Nanobody variants against a ribonuclease P protein

The nanobody covered a patch of the ribonuclease P protein component from Chloroflexota where a strand runs into a proline-containing loop, next to a helix bearing aspartate, serine and tyrosine side chains. The target's C-terminal tail lay along the same site. All structures and outcomes described here were computed, and none was checked by experiment.

Target sequence: MIVMRRQNDFRRVRHSGRSWVHPLAVLQIIKNSRSYSRIGFVASRHVGNAVKRNRVKRLMREAFHHHESNILDGWDLLLIARPTLGNCNVDDVISAVYYLLSQSALLINSGTENSR

Starting nanobody: QVQLQESGGGLVQAGGSLRLSCTTSGRTDSIKAMSWFRQAPGEEREFVGAIWLIFDMTFYADSVKGRFTISRDNAKNTFYLQMNSLKTEDTAVYYCAATKGFSVTRVRKMNYWGQGTQVTVSS

Structure prediction before any mutation:
């Protein structure tokens, strides 16, 4: 999976993509024309200072990596931190990412996690 | 230590309505979300719906979406599950559960559980 870094890619997903909301983050997605998926991470000034924003982006990348092998190909994803995420540990963010991927129907294996 | 007590279960005809209550007590300041689960005989507990407390955001299983509504009354420390247009397949023991985290759909992530209340929907 490839990380998106260009502002035009972020703008396209934000403008034209579908959204799902969790208390910690928003996931926006749009179908792409590639054989693989791409992911971008956003932490605005509402999250805090540069140190806090970098921590939040690191948490989101770590949480997303936890699920990466279970994500469908062919999508551009944008994961946008809400201010609440800045006060959370990685386990909370892992759960948030799973919820968002599940609701957007992006999981390869969409079974319940209750048995594990 | 958080205690949860469900009430309001009973027998109702298909198409009818029922409201369940979940009263909370104890040290509730660490609770981030409340969930309702149900368990039919011989089946696993399944997610019904939830509310995250920070924004009062709700989420429902597809099987109940549009028929069930979660609300809360902070003054009474009570959460409600309003069940409308009930079907026989809604027959189950209903549990309220609370979590200190943000995962609302997974049984193993719940920190506190109520005792359950029986809902029986007759045809």
């Amino acid at each position: 999976m490839i990380v998106m870094r260009r502002q035009n890619d972020f703008r396209r997903v934000r403008h034209s993509g579908r959204s799902w909301v969790h208390p910690l983050a928003v996931l926006q997605i749009i179908k792409n024309s590639r054989s693989y998926s791409r992911i971008g991470f956003v932490a605005s000034r509402h999250v805090g200072n540069a140190v806090k924003r970098n921590r939040v982006k690191r948490l989101m990348r770590e949480a997303f990596h936890h699920h990466e092998s279970n994500i469908l190909d062919g999508w551009d994803l944008l994961l946008i931190a809400r201010p609440t995420l800045g006060n959370c540990n990685v386990d909370d963010v892992i759960s948030a990412v799973y919820y968002l991927l599940s609701q957007s129907a992006l999981l390869i294996n969409s079974g319940t996690e209750n048995s594990r | 230590q958080v205690q949860l007590q469900e009430s309001g279960g009973g027998l109702v005809q298909a198409g009818g309505s029922l409201r369940l209550s979940c009263t909370t007590s104890g040290r509730t300041d660490s609770i981030k979300a409340m969930s309702w689960f149900r368990q039919a005989p011989g089946e696993e507990r399944e997610f019904v719906g939830a509310i995250w407390l920070i924004f009062d955001m709700t989420f429902y299983a597809d099987s109940v979406k549009g028929r069930f509504t979660i609300s809360r009354d902070n003054a009474k420390n009570t959460f409600y599950l309003q069940m409308n247009s009930l079907k026989t397949e809604d027959t189950a023991v209903y549990y309220c559960a609370a979590t200190k985290g943000f995962s609302v759909t997974r049984v193993r992530k719940m920190n506190y559980w109520g005792q359950g209340t029986q809902v029986t929907v007759s045809s």

Residues are numbered sequentially along each chain, without an antibody scheme. At the start, binder Trp52, Ile54, Phe55, Met57 and Phe59, in the CDR2 loop, gathered around target Val21, His22, Pro23, Arg82 and Tyr99, while binder Phe102 in CDR3 lay between the proline loop and the helix. Each design was made from, and compared with, the best one so far, called the template.

The edit p.Met57Tyr was predicted to weaken binding. In CDR2, the methionine had rested against target Val21, His22 and Pro23, whereas the tyrosine design could not be placed reliably. A rigid ring may fit this surface less well than an aliphatic chain.

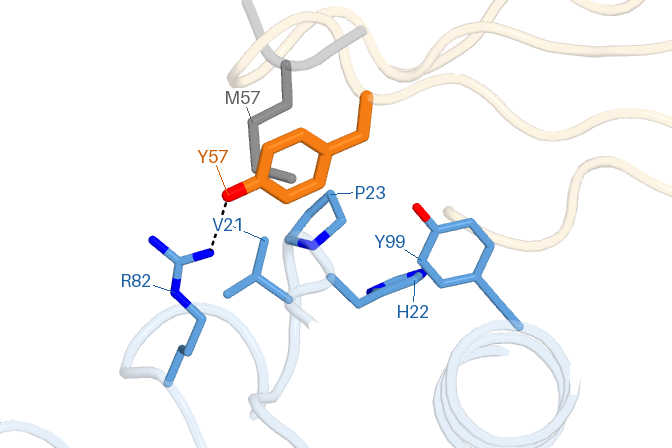
The p.Met57Tyr edit near target Val21, His22 and Pro23, with the old side chain gray, the new one orange and target residues blue. Each close-up shows one of several predicted models, with close polar atoms joined by dashes; the text counts only contacts that most of the models share.

With p.Met57Phe, the design ranked lower than the template. Its position on the target was also uncertain. Since phenylalanine lacks tyrosine's hydroxyl, the ring itself was the likelier problem, and Met57 stayed.

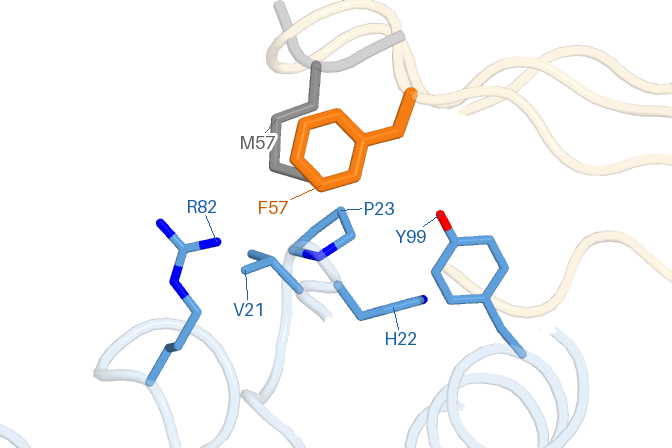
The p.Met57Phe edit beside target Val21, His22 and Pro23.

Further along CDR2, p.Phe59Met left the ranking about the same. Both side chains leaned on target Tyr99, suggesting that this contact did not require a ring. The template kept its phenylalanine.

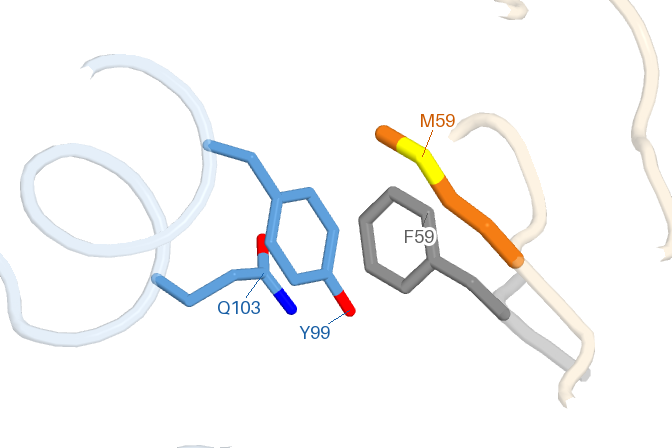
The p.Phe59Met edit with target Tyr99 and Gln103.

The combination p.Phe55Asn + p.Phe102Trp + p.Ser103Phe + p.Val107Ile was expected to reduce affinity. Binder Phe55 had met target Pro23 and Arg82, and binder Phe102 had sat among Pro23, Leu24, Cys88 and Asp92. Also in CDR3, Ser103 had grazed target Ser95, while Val107 had no lasting partner. No dependable arrangement emerged for the new design, and no single edit could be blamed.

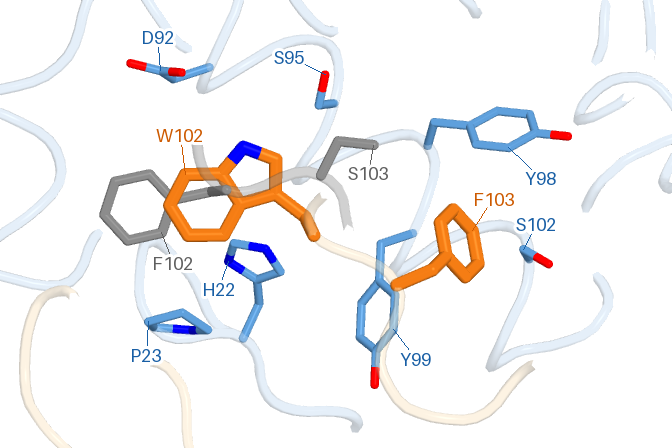
The p.Phe102Trp + p.Ser103Phe edits near target Pro23, Asp92 and Ser95.

In CDR3, p.Ser103Thr was predicted to strengthen binding. Where serine had only brushed target Ser95, threonine packed against it and hydrogen-bonded to target Asp92. Threonine keeps the hydroxyl and adds a methyl group, which may have filled space against the helix while orienting the hydroxyl toward the carboxylate. This design became the template.

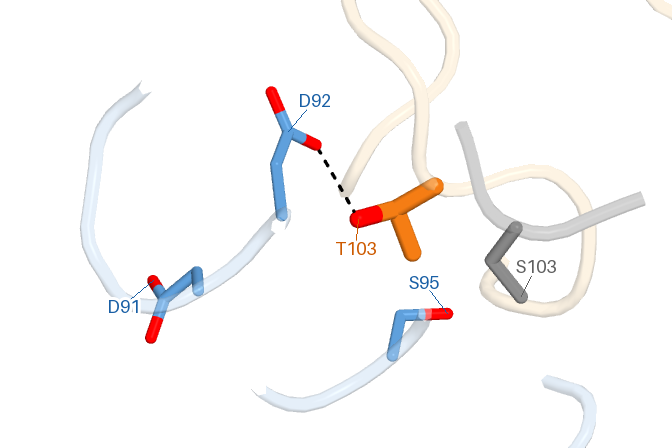
The p.Ser103Thr edit with target Asp91, Asp92 and Ser95.

At the neighbouring position, p.Phe102Tyr ranked higher and was carried forward. Both rings lay against target Pro23, Leu24, Cys88 and Asp92, and both residues made a backbone hydrogen bond to Asp92. A hydroxyl might suit this partly polar setting, but the unchanged contacts did not explain the gain.

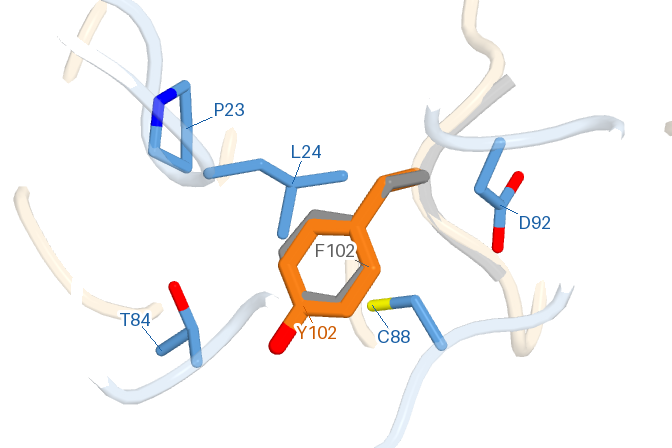
The p.Phe102Tyr edit among target Pro23, Leu24, Thr84, Cys88 and Asp92.

The design with p.Trp52Val + p.Met57His + p.Gly101Arg + p.Arg108Glu ranked far lower. Binder Trp52 and Met57 had together covered target Val21, His22, Pro23 and Tyr99, while binder Gly101 and Arg108 had just reached target Asp92 and Arg116, respectively. The new complex was too uncertain to interpret. Lost nonpolar packing in CDR2 was a plausible cause, though the charge changes in CDR3 could have contributed.

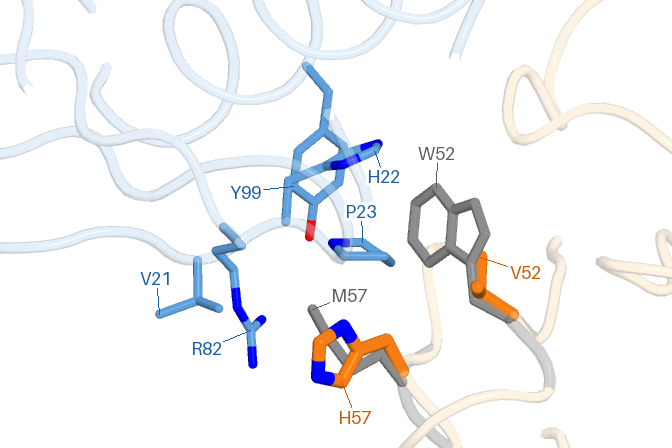
The p.Trp52Val + p.Met57His edits, laid onto the template's pose, near target His22, Pro23 and Tyr99.

On its own, p.Gly101Ser was expected to reduce affinity. Serine, like glycine, made only glancing contact with target Asp92, so the contacts offered no reason. Glycine permits backbone angles that other residues resist, and CDR3 may have relied on that freedom.

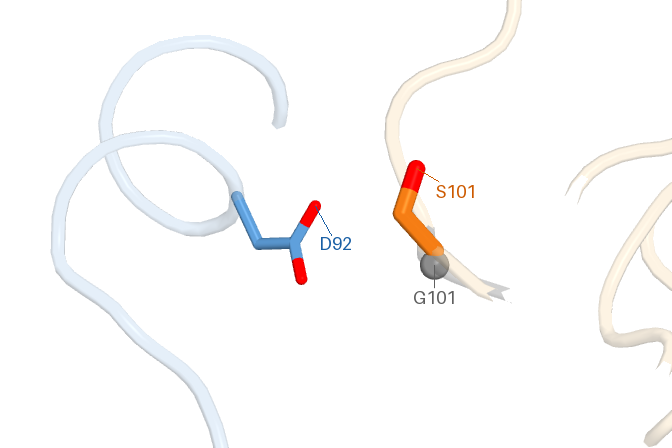
The p.Gly101Ser edit next to target Asp92.

Together, p.Ile54Leu + p.Met57Tyr + p.Phe59Val + p.Tyr102Asn were predicted to weaken binding greatly. The original residues had surrounded the target's Pro23 loop and reached its Asp92 and Tyr99, but their replacements gave no trustworthy binding geometry. The design repeated the unfavorable tyrosine at binder position 57 and removed the ring at 102, either of which might have mattered.

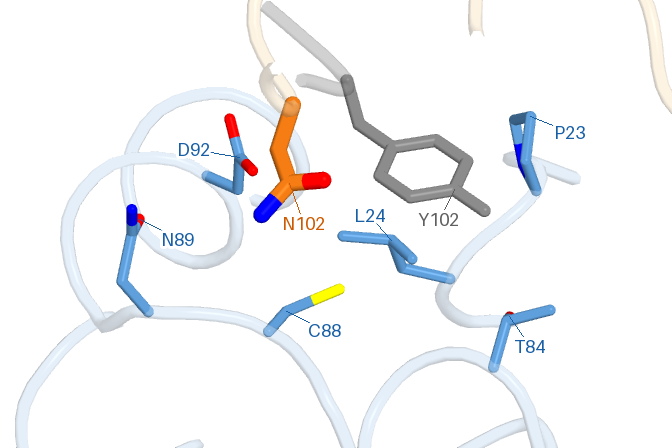
The p.Tyr102Asn edit, laid onto the template's pose, near target Pro23, Leu24, Cys88 and Asp92.

With p.Tyr102Trp, the design ranked lower. Tryptophan kept tyrosine's packing partners and also reached target Thr84, yet the backbone hydrogen bonds from binder positions 102 and 103 to target Asp92 disappeared. The larger ring probably nudged the loop out of position, a cost that extra packing did not repay.

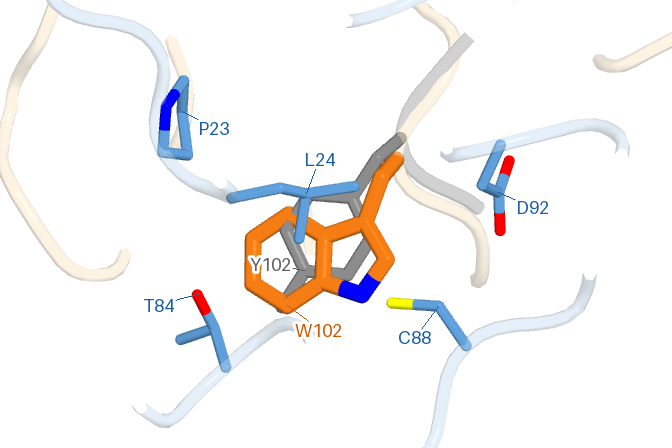
The p.Tyr102Trp edit among target Pro23, Leu24, Thr84, Cys88 and Asp92.

The set p.Ile54Tyr + p.Phe59Trp + p.Gly101Lys + p.Tyr102Lys was expected to reduce affinity sharply. It enlarged the CDR2 residues that had faced target Pro23 and Tyr99, and put lysines at CDR3 positions that had bordered target Asp92. No convincing placement resulted. Positive charge near an aspartate can look attractive, but here it apparently could not offset the other changes, including loss of the Tyr102 ring.

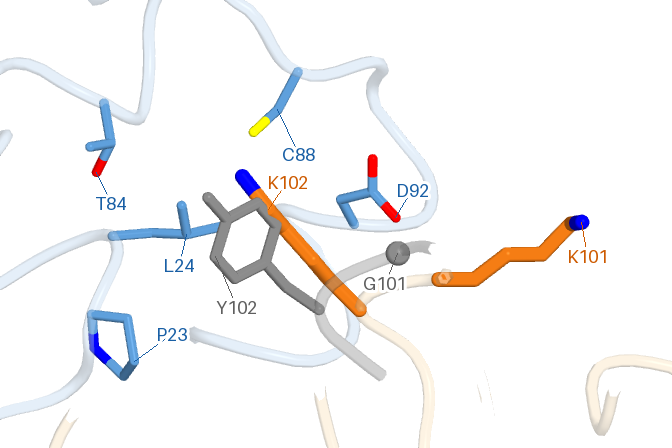
The p.Gly101Lys + p.Tyr102Lys edits near target Pro23, Cys88 and Asp92.

Back in CDR2, p.Trp52Asn ranked far lower. Tryptophan had spanned target His22, Pro23 and Tyr99, while the small, polar asparagine reached only Pro23. Binder Phe59 gained packing with target Tyr98 and Ser102, and binder Asp62 a hydrogen bond to target Ser110, but CDR3 lost its backbone bonds to Asp92 and the bond from Thr103 to target Ser95. A ring at position 52 seemed to help seat both loops.

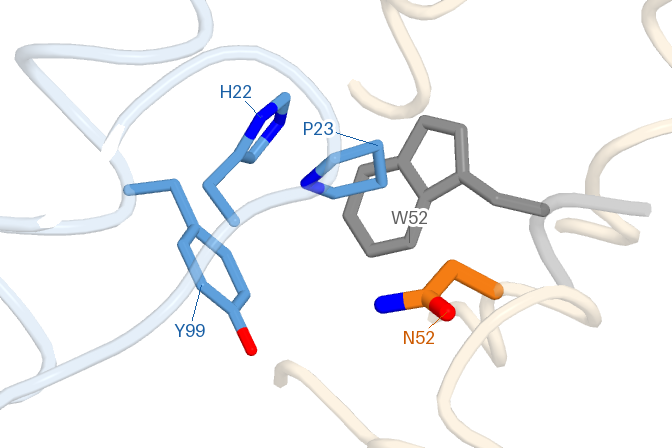
The p.Trp52Asn edit with target His22, Pro23 and Tyr99.

Predicted binding after p.Arg106His was essentially unchanged. This CDR3 arginine had hydrogen-bonded to the backbone of target Arg116, and histidine bonded instead to the backbone of Glu113 and Ser115. The tail appeared to offer interchangeable partners, and the template kept Arg106.

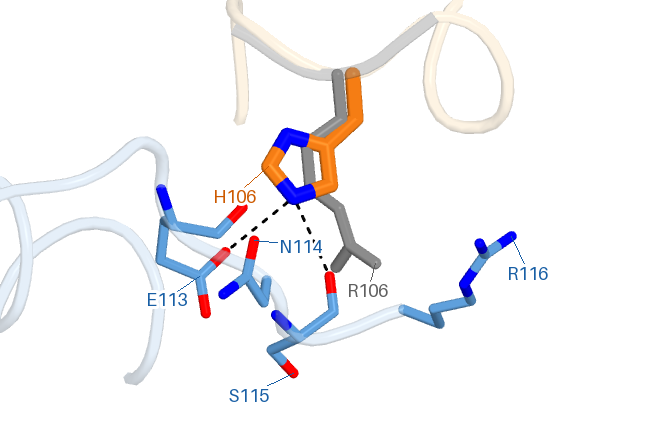
The p.Arg106His edit beside target Glu113, Asn114, Ser115 and Arg116.

One residue earlier, p.Thr105Ser ranked about level with the template and was not adopted. Threonine's hydrogen bond to target Glu113 was lost, and serine found no regular partner. Bonds to an exposed tail compete with water, which may be why this one counted for little.

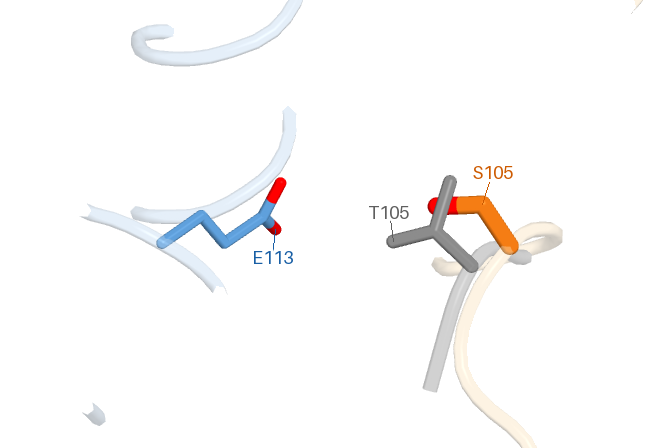
The p.Thr105Ser edit near target Glu113.

The edit p.Trp52Phe was expected to enhance affinity. The smaller ring still met target His22, Pro23 and Tyr99, while binder Met57 now reached Tyr99 and binder Phe59 reached target Tyr98 and Ser102. CDR2 may have settled more closely against the helix, outweighing a lost hydrogen bond between binder Thr103 and target Ser95. Phe52 joined Tyr102 and Thr103 in the template.

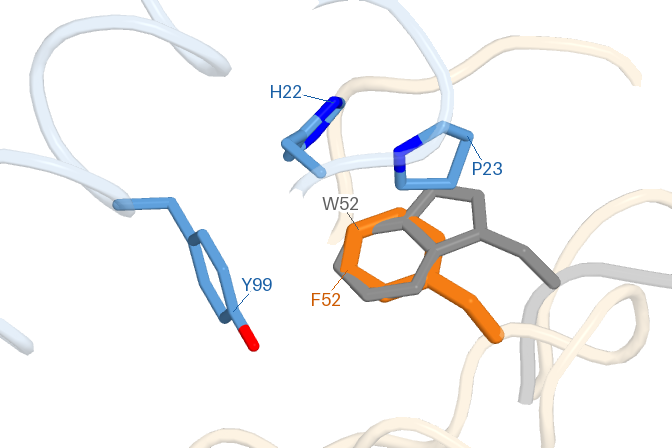
The p.Trp52Phe edit with target His22, Pro23 and Tyr99.

In CDR3, p.Thr103Ala was predicted to weaken binding. Alanine preserved the backbone hydrogen bond to target Asp92 but gave up the side-chain bond and the packing against Ser95. Elsewhere, binder Met57 left target Val21, and binder Arg106 traded contact with Ser115 for a bond to the Arg116 backbone. Read alongside serine, alanine suggested that threonine's hydroxyl and methyl both contributed.

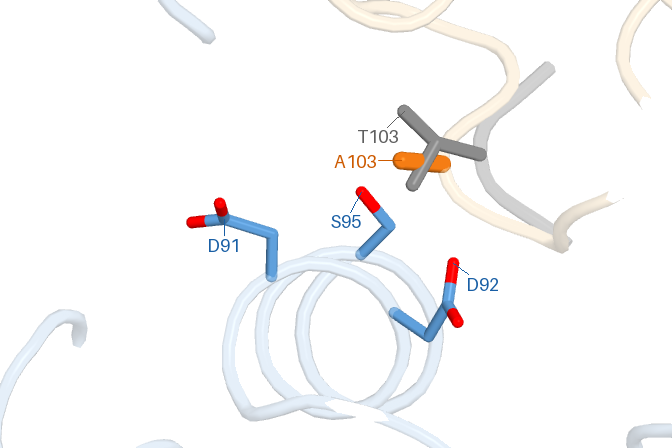
The p.Thr103Ala edit with target Asp91, Asp92 and Ser95.

Applied to the Phe52 template, p.Tyr102Trp ranked far lower. Both CDR3 backbone bonds to target Asp92 vanished again, and this time the ring also lost target Cys88 without gaining Thr84. That poorer packing may explain the steeper fall, which a new bond from binder Arg106 to the target's Arg116 backbone did not prevent.

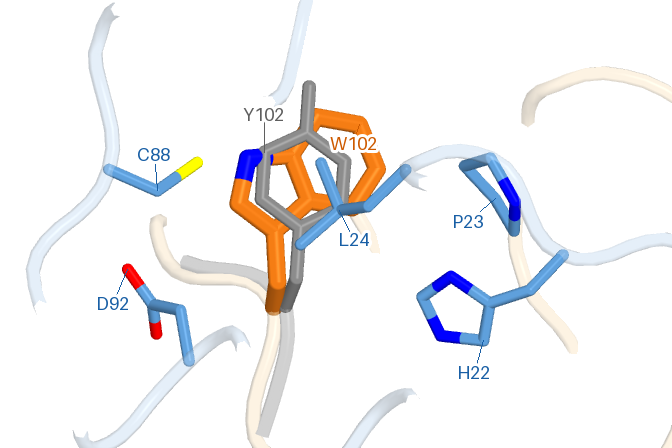
The p.Tyr102Trp edit among target His22, Pro23, Leu24, Cys88 and Asp92.

For p.Val104Ala, the expected result was a large reduction in affinity. This CDR3 valine had scarcely reached target Ser95, yet the alanine design had no well-defined position on the target. Direct contact could not account for that, so the branched side chain perhaps supported the shape of the loop.

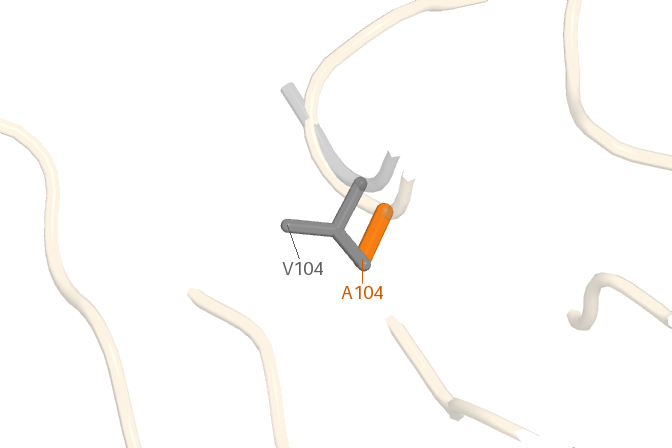
A close-up of the p.Val104Ala edit.

The combination p.Phe52Trp + p.Ile54Asp + p.Met57Ile + p.Phe59Tyr ranked higher and became the template. Binder Trp52, Asp54 and Ile57 kept their predecessors' partners around target Pro23, while Tyr59 held target Tyr99 but left Tyr98 and Ser102. Binder Thr58 gained a backbone hydrogen bond to Tyr99, and binder Tyr102 reached target Thr84. In exchange, binder Asp62 lost its bond to target Ser110, and binder Lys109 its packing against Asp91. No edit could take individual credit, and since tryptophan had earlier ranked below phenylalanine, the preferred ring at 52 may depend on its neighbours.

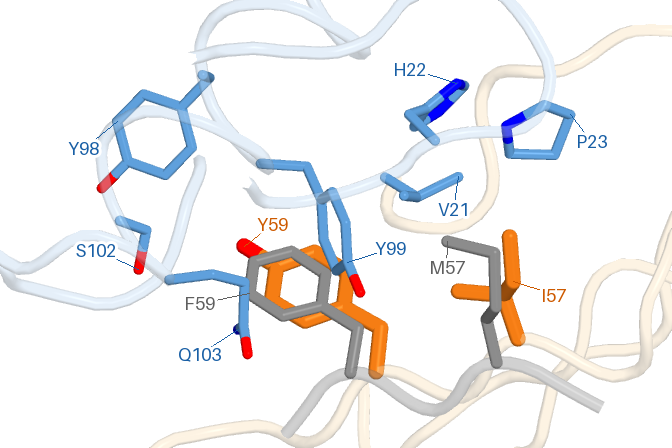
The p.Met57Ile + p.Phe59Tyr edits near target Val21, His22, Pro23, Tyr98 and Tyr99.

This design was the best overall and ranked far higher than the start, from which it differed by p.Ile54Asp + p.Met57Ile + p.Phe59Tyr + p.Phe102Tyr + p.Ser103Thr. Its confidently modelled interface also included salt bridges from binder Lys109 to target Asp91 and from framework Glu44 to target Arg116, along with backbone hydrogen bonds from binder Phe47 and Val107 to target Ser115.

Best design: QVQLQESGGGLVQAGGSLRLSCTTSGRTDSIKAMSWFRQAPGEEREFVGAIWLDFDITYYADSVKGRFTISRDNAKNTFYLQMNSLKTEDTAVYYCAATKGYTVTRVRKMNYWGQGTQVTVSS

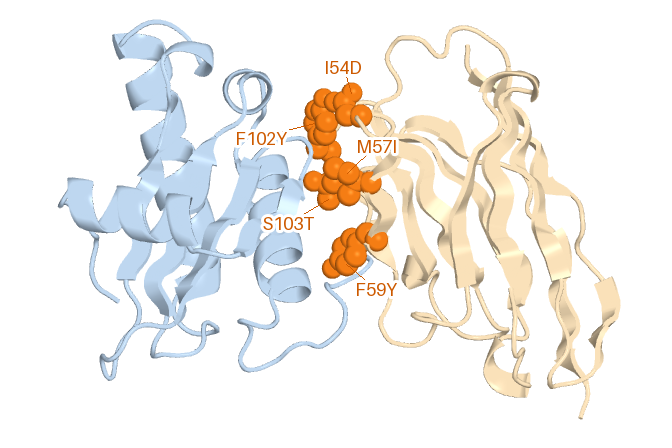
The whole final complex, with the target pale blue, the binder pale orange and side chains that differ from the start as orange spheres.

The predictions favored a binder that held the target's Pro23 loop and the adjacent helix with both CDR2 and CDR3. In CDR2, that meant an aromatic ring at position 52 against target His22, Pro23 and Tyr99, and an aliphatic side chain, methionine or isoleucine, at 57. Position 59 accepted several sizeable side chains against Tyr99. In CDR3, they favored tyrosine at 102 and threonine at 103, with their hydrogen bonds to target Asp92 intact, flanked by Gly101 and Val104 even though these made little contact. Binder positions 105 and 106, facing the tail, tolerated the edits tried. The changes predicted to be worth avoiding were a ring at 57, a small polar residue at 52, tryptophan at 102, serine at 101, and a trimmed side chain at 103 or 104.